The target is a baseplate assembly protein from Pseudomonadota.

Target sequence: MKLDIDIEHRRFTLEVPNDVVAGADDFFAKMDEDMAAGWQMSRRYVEHPDRLQRCQIAADRLLTSLHSGNESLTLMMAGYILSRLPDVSRVEIDTNGEMFNTRFVLASGQILAESDGDND

Starting nanobody, numbered sequentially along the chain: EVQLVESGGGVVQPGGSLRLSCAASGFTISDYSMYWYRQAAGIERELIARIFDTGGKLYVDSVKGRFTISRDNSENTMYLQMNSLRAEDTGLYYCAARRVSFLPGDVFDYWGQGTLVTVSS

Structure prediction before any mutation:
Amino acid sequence: MKLDIDIEHRRFTLEVPNDVVAGADDFFAKMDEDMAAGWQMSRRYVEHPDRLQRCQIAADRLLTSLHSGNESLTLMMAGYILSRLPDVSRVEIDTNGEMFNTRFVLASGQILAESDGDND
Amino acid sequence: EVQLVESGGGVVQPGGSLRLSCAASGFTISDYSMYWYRQAAGIERELIARIFDTGGKLYVDSVKGRFTISRDNSENTMYLQMNSLRAEDTGLYYCAARRVSFLPGDVFDYWGQGTLVTVSS
Repeated sequence: MKLDIDIEHRRFTLEVPNDVVAGADDFFAKMDEDMAAGWQMSRRYVEHPDRLQRCQIAADRLLTSLHSGNESLTLMMAGYILSRLPDVSRVEIDTNGEMFNTRFVLASGQILAESDGDND
Repeated sequence: EVQLVESGGGVVQPGGSLRLSCAASGFTISDYSMYWYRQAAGIERELIARIFDTGGKLYVDSVKGRFTISRDNSENTMYLQMNSLRAEDTGLYYCAARRVSFLPGDVFDYWGQGTLVTVSS
């Protein structure tokens, strides 16, 4: 599985082994549960992050773990995004403390906008 | 004694291919995150590819789809397959290793000496 990552206008391709993501459903479900209780997203507390917002949270953790060298967490965050946005090809990760600015680009070229009430 | 030794560099025409090797001695690469860096004349070293100890791979955009990082733990060797080479790929290619750690902030443990790749007509 592949995910392109755009950080400060530099683009990387992360290849995630399928077997790392296989069997991770319980971990991803736990992530969904933890975020469903509410999450401090940058300067805003979000009581019920929707699917896009959960992926924005995962992308912020991906950036942090990539910088700190936590390789397992890096791959798991990328796996989460790929599992929740199966048509995603690229994430433009915000580095300015505004994780709501993080954008996802589908293979079609469509950029995902904030979704009203979508909690899938 | 710990060493990383690169080989496989050379002169190739544009569109050509090379395979670089990074042979490790004195430590086991399967416990390490392994990297390829490139340095063109007058420019700082740039990361071009990384292979995680868990098998994940990361590429910069300029080599995506043309370069493939891999390793063979039984031979204690990392490879870089370079296809569709361009003049801008000319430079000194280094391998590096970083111990995978739960503690942040570790710097690279080992560097190789580099192997020269020249892409010219």

All the structures and binding outcomes here come from computation, not from measurement.

Our first candidate carries G56A in the nanobody's CDR2, where the glycine just grazes target residues E15, P17 and L75. Introduce G56A and what you get is a large decline in predicted binding. No convincing bound arrangement emerges, and such faint contacts don't explain why one methyl group costs so much in this sequence. The starting design remains the reference, the best design so far, on which we build and against which we compare.

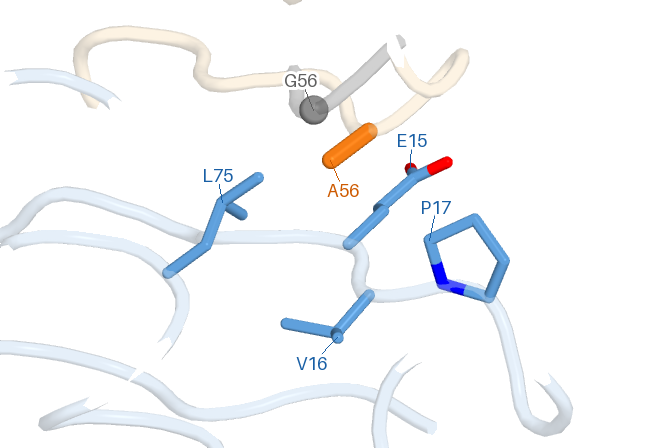
G56A beside target E15, V16, P17 and L75, with the old side chain in gray, the new one in orange and the target's residues in blue. In every panel, a dashed line is a polar contact in that particular model; the discussion ignores those that don't recur across predictions.

Next we pair D53E with G56E, at that same glycine. Binder D53, also in CDR2, makes a backbone hydrogen bond to target E71, with the two negative charges close together. The computed call on this pair: far worse. The candidate can't be placed reliably on the target. Glutamates near the target's E71 and E15 may be repelled, though we can't divide the blame, and we keep neither.

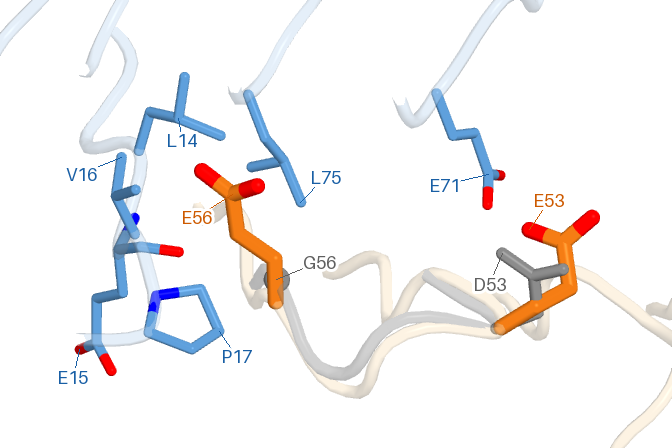
D53E and G56E laid onto the reference pose, near target L14, E15, P17, E71 and L75.

Now take D53T alone, which swaps that aspartate beside target E71 for a neutral threonine. Against this target, the mutation is predicted to be favorable. T53 keeps the backbone hydrogen bond, adds another hydrogen bond to E71 and rests against it. The likely reason is that a repelling charge has given way to a hydroxyl, which can donate a hydrogen bond to a carboxylate. This candidate becomes the reference.

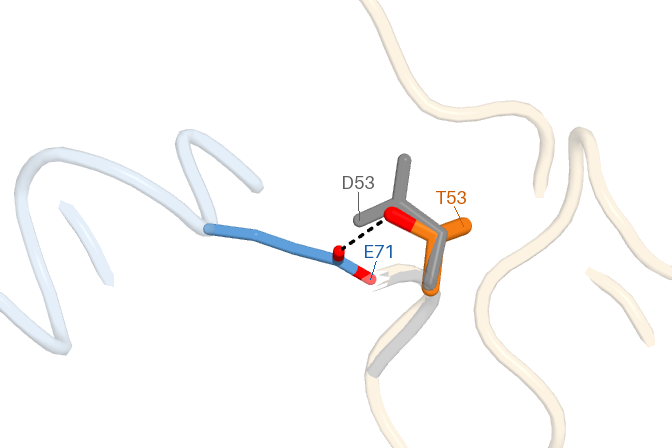
D53T next to target E71.

On that background we try G56N with L58M. Binder G56 still skims the target, while L58 in CDR2 lies against the target's hydrophobic F12 and L14. Scoring the pair suggests much poorer binding, with no dependable model of the complex. Asparagine may be too large or polar for the spot near target P17 and L75, or flexible methionine may fit less well than leucine. The reference stands.

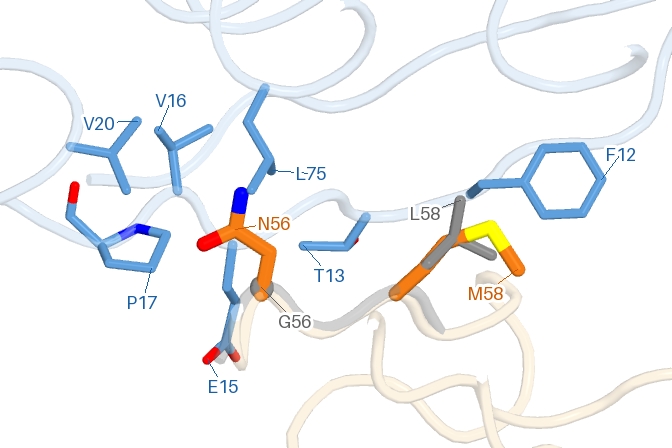
G56N and L58M overlaid on the reference pose, with target F12, T13, E15, P17 and L75.

The next candidate combines G56N with R50F. In the starting design, R50 of CDR2 forms a salt bridge with target E71, but in the reference it only brushes L66, G69 and E71. For predicted affinity, we note a steep decline from the reference. There is no trustworthy pose to inspect. Losing a positive charge near E71 could hurt, but G56N is in both this candidate and the previous one and might be enough by itself.

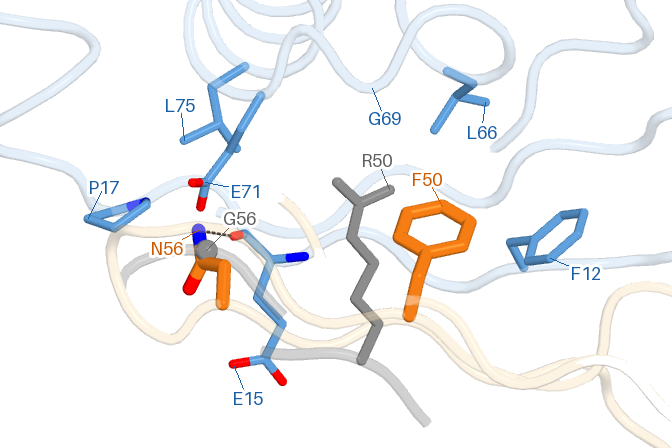
R50F and G56N among target E15, P17, L66, G69, E71 and L75.

We move to K57W. This CDR2 lysine pairs backbone to backbone with E15, on a strand of the target, and also leans against that residue. Put tryptophan there and what you get is a sharp drop in expected binding. The nanobody finds no well-defined position. Plausibly a flexible, positive side chain suits the acidic E15 better than an aromatic ring does, so K57 stays.

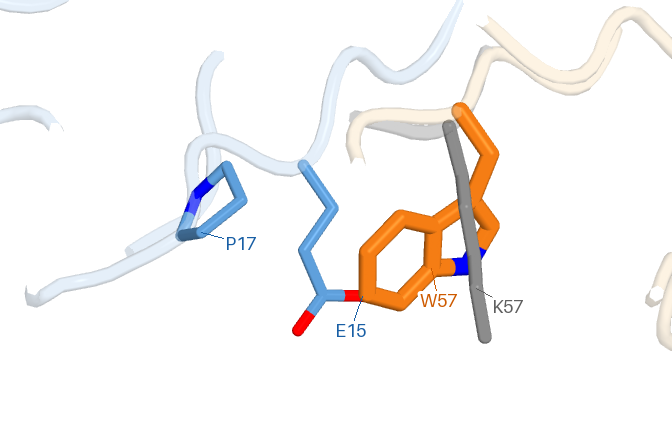
K57W with target E15 and P17.

K57F puts a smaller ring in place of the same lysine against target E15. The call from the prediction: far worse. This time we have a structure to read, and F57 retains both the backbone hydrogen bond and the packing with E15. Elsewhere, binder K64 gains a hydrogen bond to target T13, while binder Y59 loses its packing against E15. That loss, or the missing positive charge, may matter, but the contacts hardly account for so large a drop. We keep the lysine.

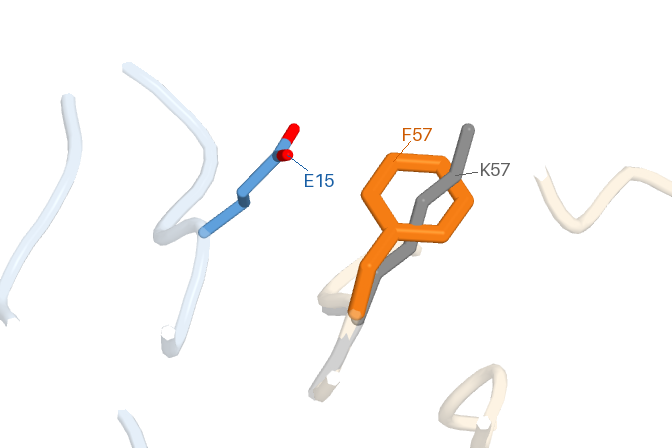
K57F alongside target E15.

Now consider S33I with F52A. Binder S33, in CDR1, hydrogen-bonds to target E71, and F52, in CDR2, nestles among target L14, E71, T74 and L75. For binding to the target, the pair is modelled as strongly unfavorable, and no reliable complex results. We have removed both a hydroxyl and a broad aromatic surface, and either loss could be responsible. Neither mutation goes forward.

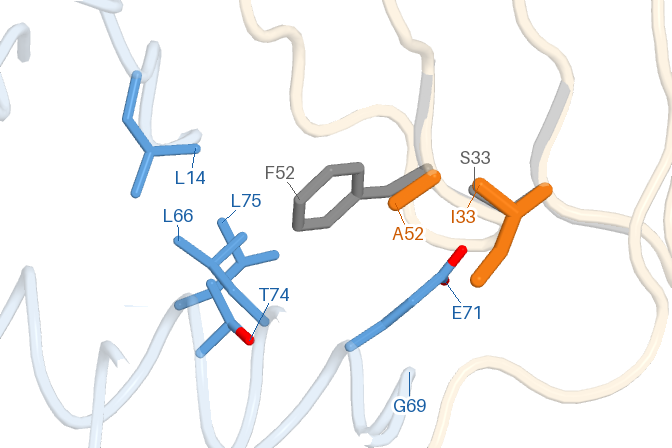
S33I and F52A placed on the reference pose, facing target L14, E71, T74 and L75.

Our next candidate has G56A together with V107G. Binder G56 lightly touches target E15, P17 and L75, and V107, in CDR3, has no lasting contact with the target. Scoring these mutations suggests better binding. A56 now sits against P17 and L75, a reasonable home for a methyl group, while G107 makes no steady contact. Binder T54 also comes to rest on target L75, binder R98 meets target G69, and binder K64 hydrogen-bonds to target T13.

Remember that G56A alone fares badly in the starting design. Here it has both T53 and G107 for company, so its effect seems to depend on the surrounding sequence, and we can't credit either new mutation separately. Both join D53T in the reference.

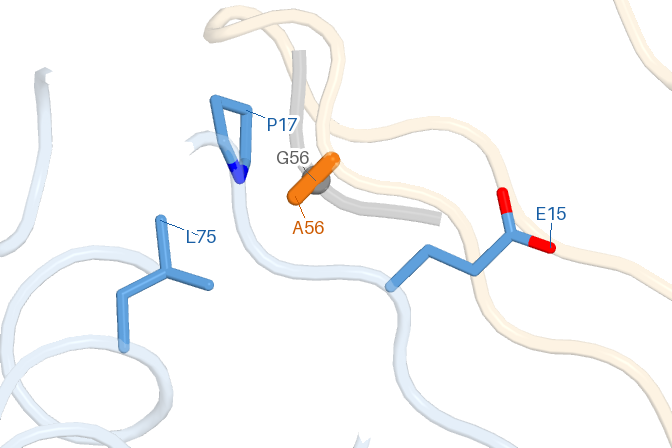
G56A near target E15, P17 and L75.

From there we try F52L and L58I. Binder F52 covers target L14, E71, T74 and L75, and binder L58 meets target F12 and L14. The expected affinity falls far below that of the reference, with no credible bound pose. Both replacements are still hydrophobic, so shape or size probably matters at one or both positions. The reference is unchanged.

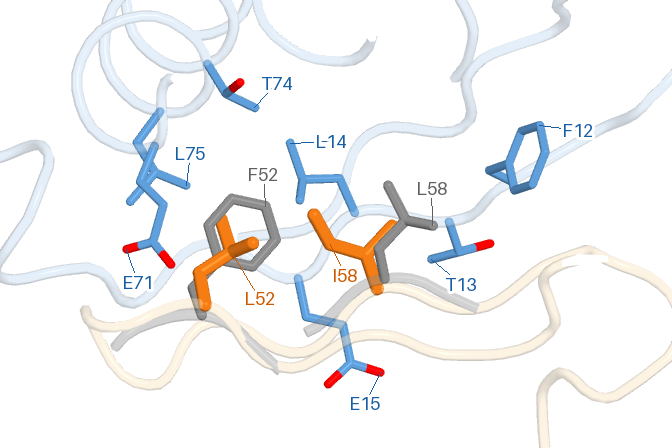
F52L and L58I superimposed on the reference pose, with target F12, L14, E71, T74 and L75.

R98A shortens the CDR3 arginine that now lies against target G69. Make this mutation and you get a large loss of predicted binding. The complex is no longer well defined. Because this is a single mutation, we can say the arginine matters, perhaps by reaching the target's loop at G69, perhaps by supporting the shape of CDR3. We retain it.

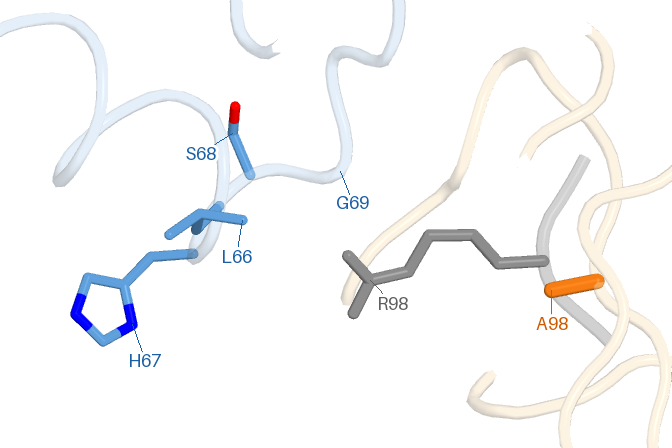
R98A by target L66, H67, S68 and G69.

Next comes K57F with S101F. Binder K57 has its backbone pairing and packing with target E15, and S101, in CDR3, only grazes target N70. The computed verdict: much worse, with no secure placement on the target. K57F is already costly alone in an earlier background, so it may explain this result, and we learn little about S101F. Both are left behind.

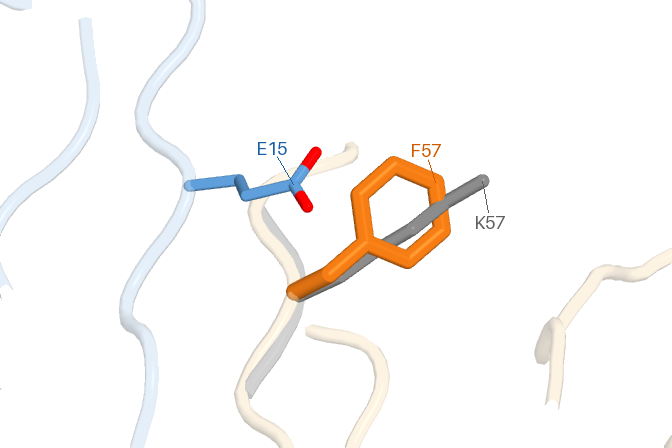
K57F and the neighboring target residue E15.

We then combine F52L with T54P in CDR2. Both original residues contact target L75, and F52 also reaches L14, E71 and T74. Toward the target, this combination is predicted to be highly unfavorable. It yields no pose we can rely on. Leucine offers less surface than the ring, and proline restricts the backbone and removes its amide hydrogen, so either might unsettle the loop. The reference holds.

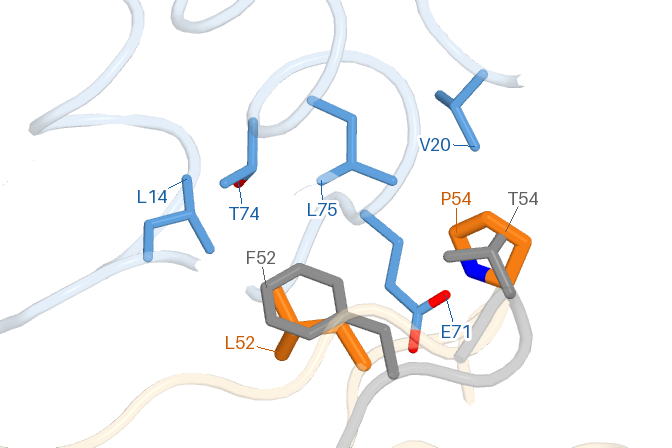
F52L and T54P laid over the reference pose, beside target L14, V20, E71, T74 and L75.

Another candidate joins S33N to F102Y. Binder S33 has its hydrogen bond to target E71, while F102, in CDR3, makes only glancing contact with target N70. Scoring points to far poorer binding, and the bound arrangement is uncertain. Asparagine can form hydrogen bonds too, but may be too long for the place serine occupies. That would fit the S33I candidate, although neither isolates position 33. We carry neither mutation on.

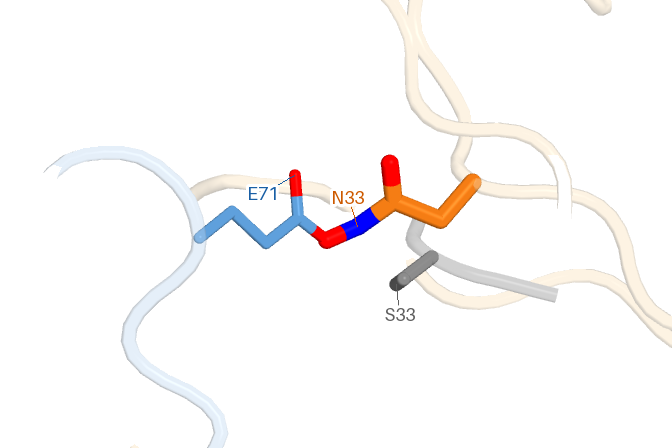
S33N opposite target E71.

Now we take F52N with S101K, changing the ring that lies on target L14, E71, T74 and L75 and the serine at the edge of target N70. Our note on modelled affinity reads: a large decline from the reference. No convincing complex appears. A small polar amide is probably a poor partner for two leucines, though the lysine may contribute as well. We set this candidate aside.

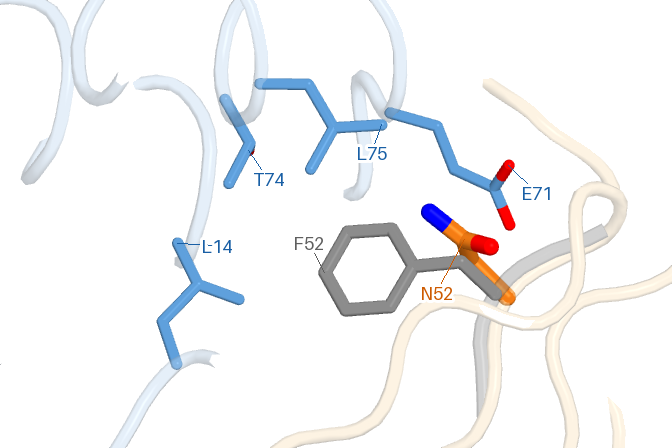
F52N mapped onto the reference pose, among target L14, E71, T74 and L75.

L103R changes a CDR3 leucine that has no persistent contact with the target. Introduce the arginine and what you get is an improvement in predicted binding. R103 has no persistent contact either, so the interface doesn't explain the gain. The target is acidic overall and might attract the extra positive charge from a distance, or the loop might prefer a polar residue, but these are conjectures. L103R enters the reference.

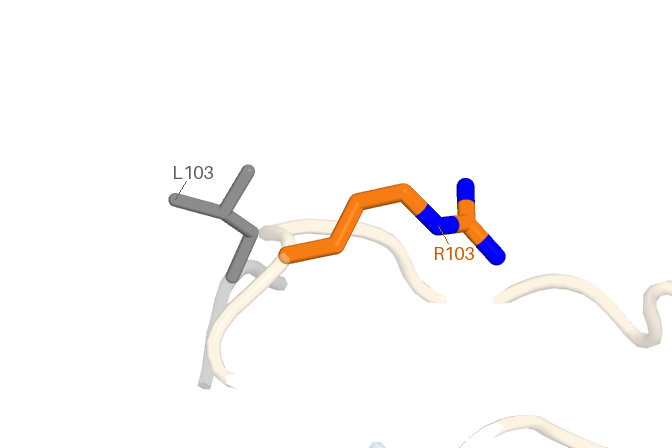
L103R, with no target residue near enough to be drawn.

On this reference we test F52L alone, replacing the ring set against target L14, E71, T74 and L75. The predicted call: far worse. The nanobody has no reliable pose, and here there is no second mutation to share the blame. It seems this patch needs the broad, flat face of phenylalanine, which agrees with every other candidate that replaces it. F52 stays.

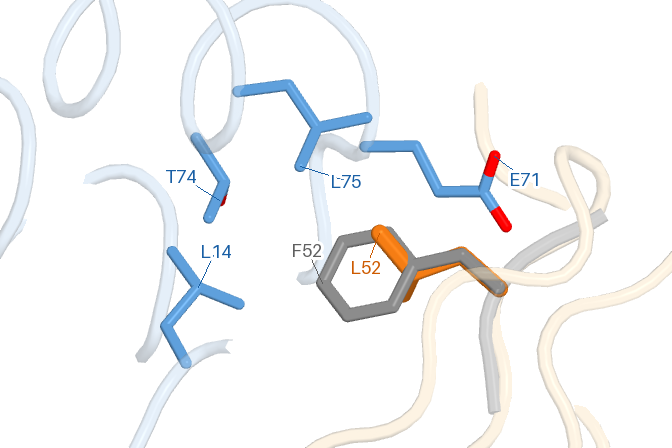
F52L set onto the reference pose, against target L14, E71, T74 and L75.

The best design overall is therefore the one carrying D53T, G56A, L103R and V107G. It is predicted to bind far better than the starting nanobody, and its interface is modelled with confidence.

Final sequence: EVQLVESGGGVVQPGGSLRLSCAASGFTISDYSMYWYRQAAGIERELIARIFTTGAKLYVDSVKGRFTISRDNSENTMYLQMNSLRAEDTGLYYCAARRVSFRPGDGFDYWGQGTLVTVSS

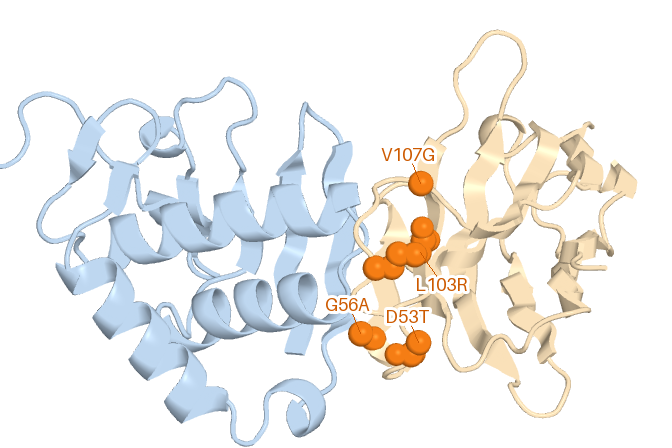
The whole final complex, with the target in pale blue, the binder in pale orange and the side chains that differ from the start as orange spheres.

So what does this target want from a binder? The predictions favor an interface carried by CDR2 and the framework just after it. The backbones of binder K57, Y59 and D61 pair with the target's strand at E15, T13 and R11. Alongside, they favor a hydrophobic surface: phenylalanine at binder position 52 on target L14, T74 and L75, with binder L58 and V60 against target F12. Small residues at binder positions 54 and 56 meet target L75, although alanine at 56 is favored only in the company of T53 and G107.

Around target E71, the predictions favor small, neutral hydrogen-bond donors, the binder's S33 and T53. Binder arginines 50 and 98 reach the target's backbone at G69 and S68, and in the final model binder E46 and K64 form salt bridges with target R10 and D4, respectively. Lysine is preferred at binder position 57, and arginine over leucine at 103, even without a direct contact.

What the predictions disfavor in the binder is an acidic residue at 53, an aromatic ring at 57, and the loss of either the F52 ring or the R98 side chain. Anything larger than serine at 33 or alanine at 56 also looks risky, though that evidence comes only from paired mutations.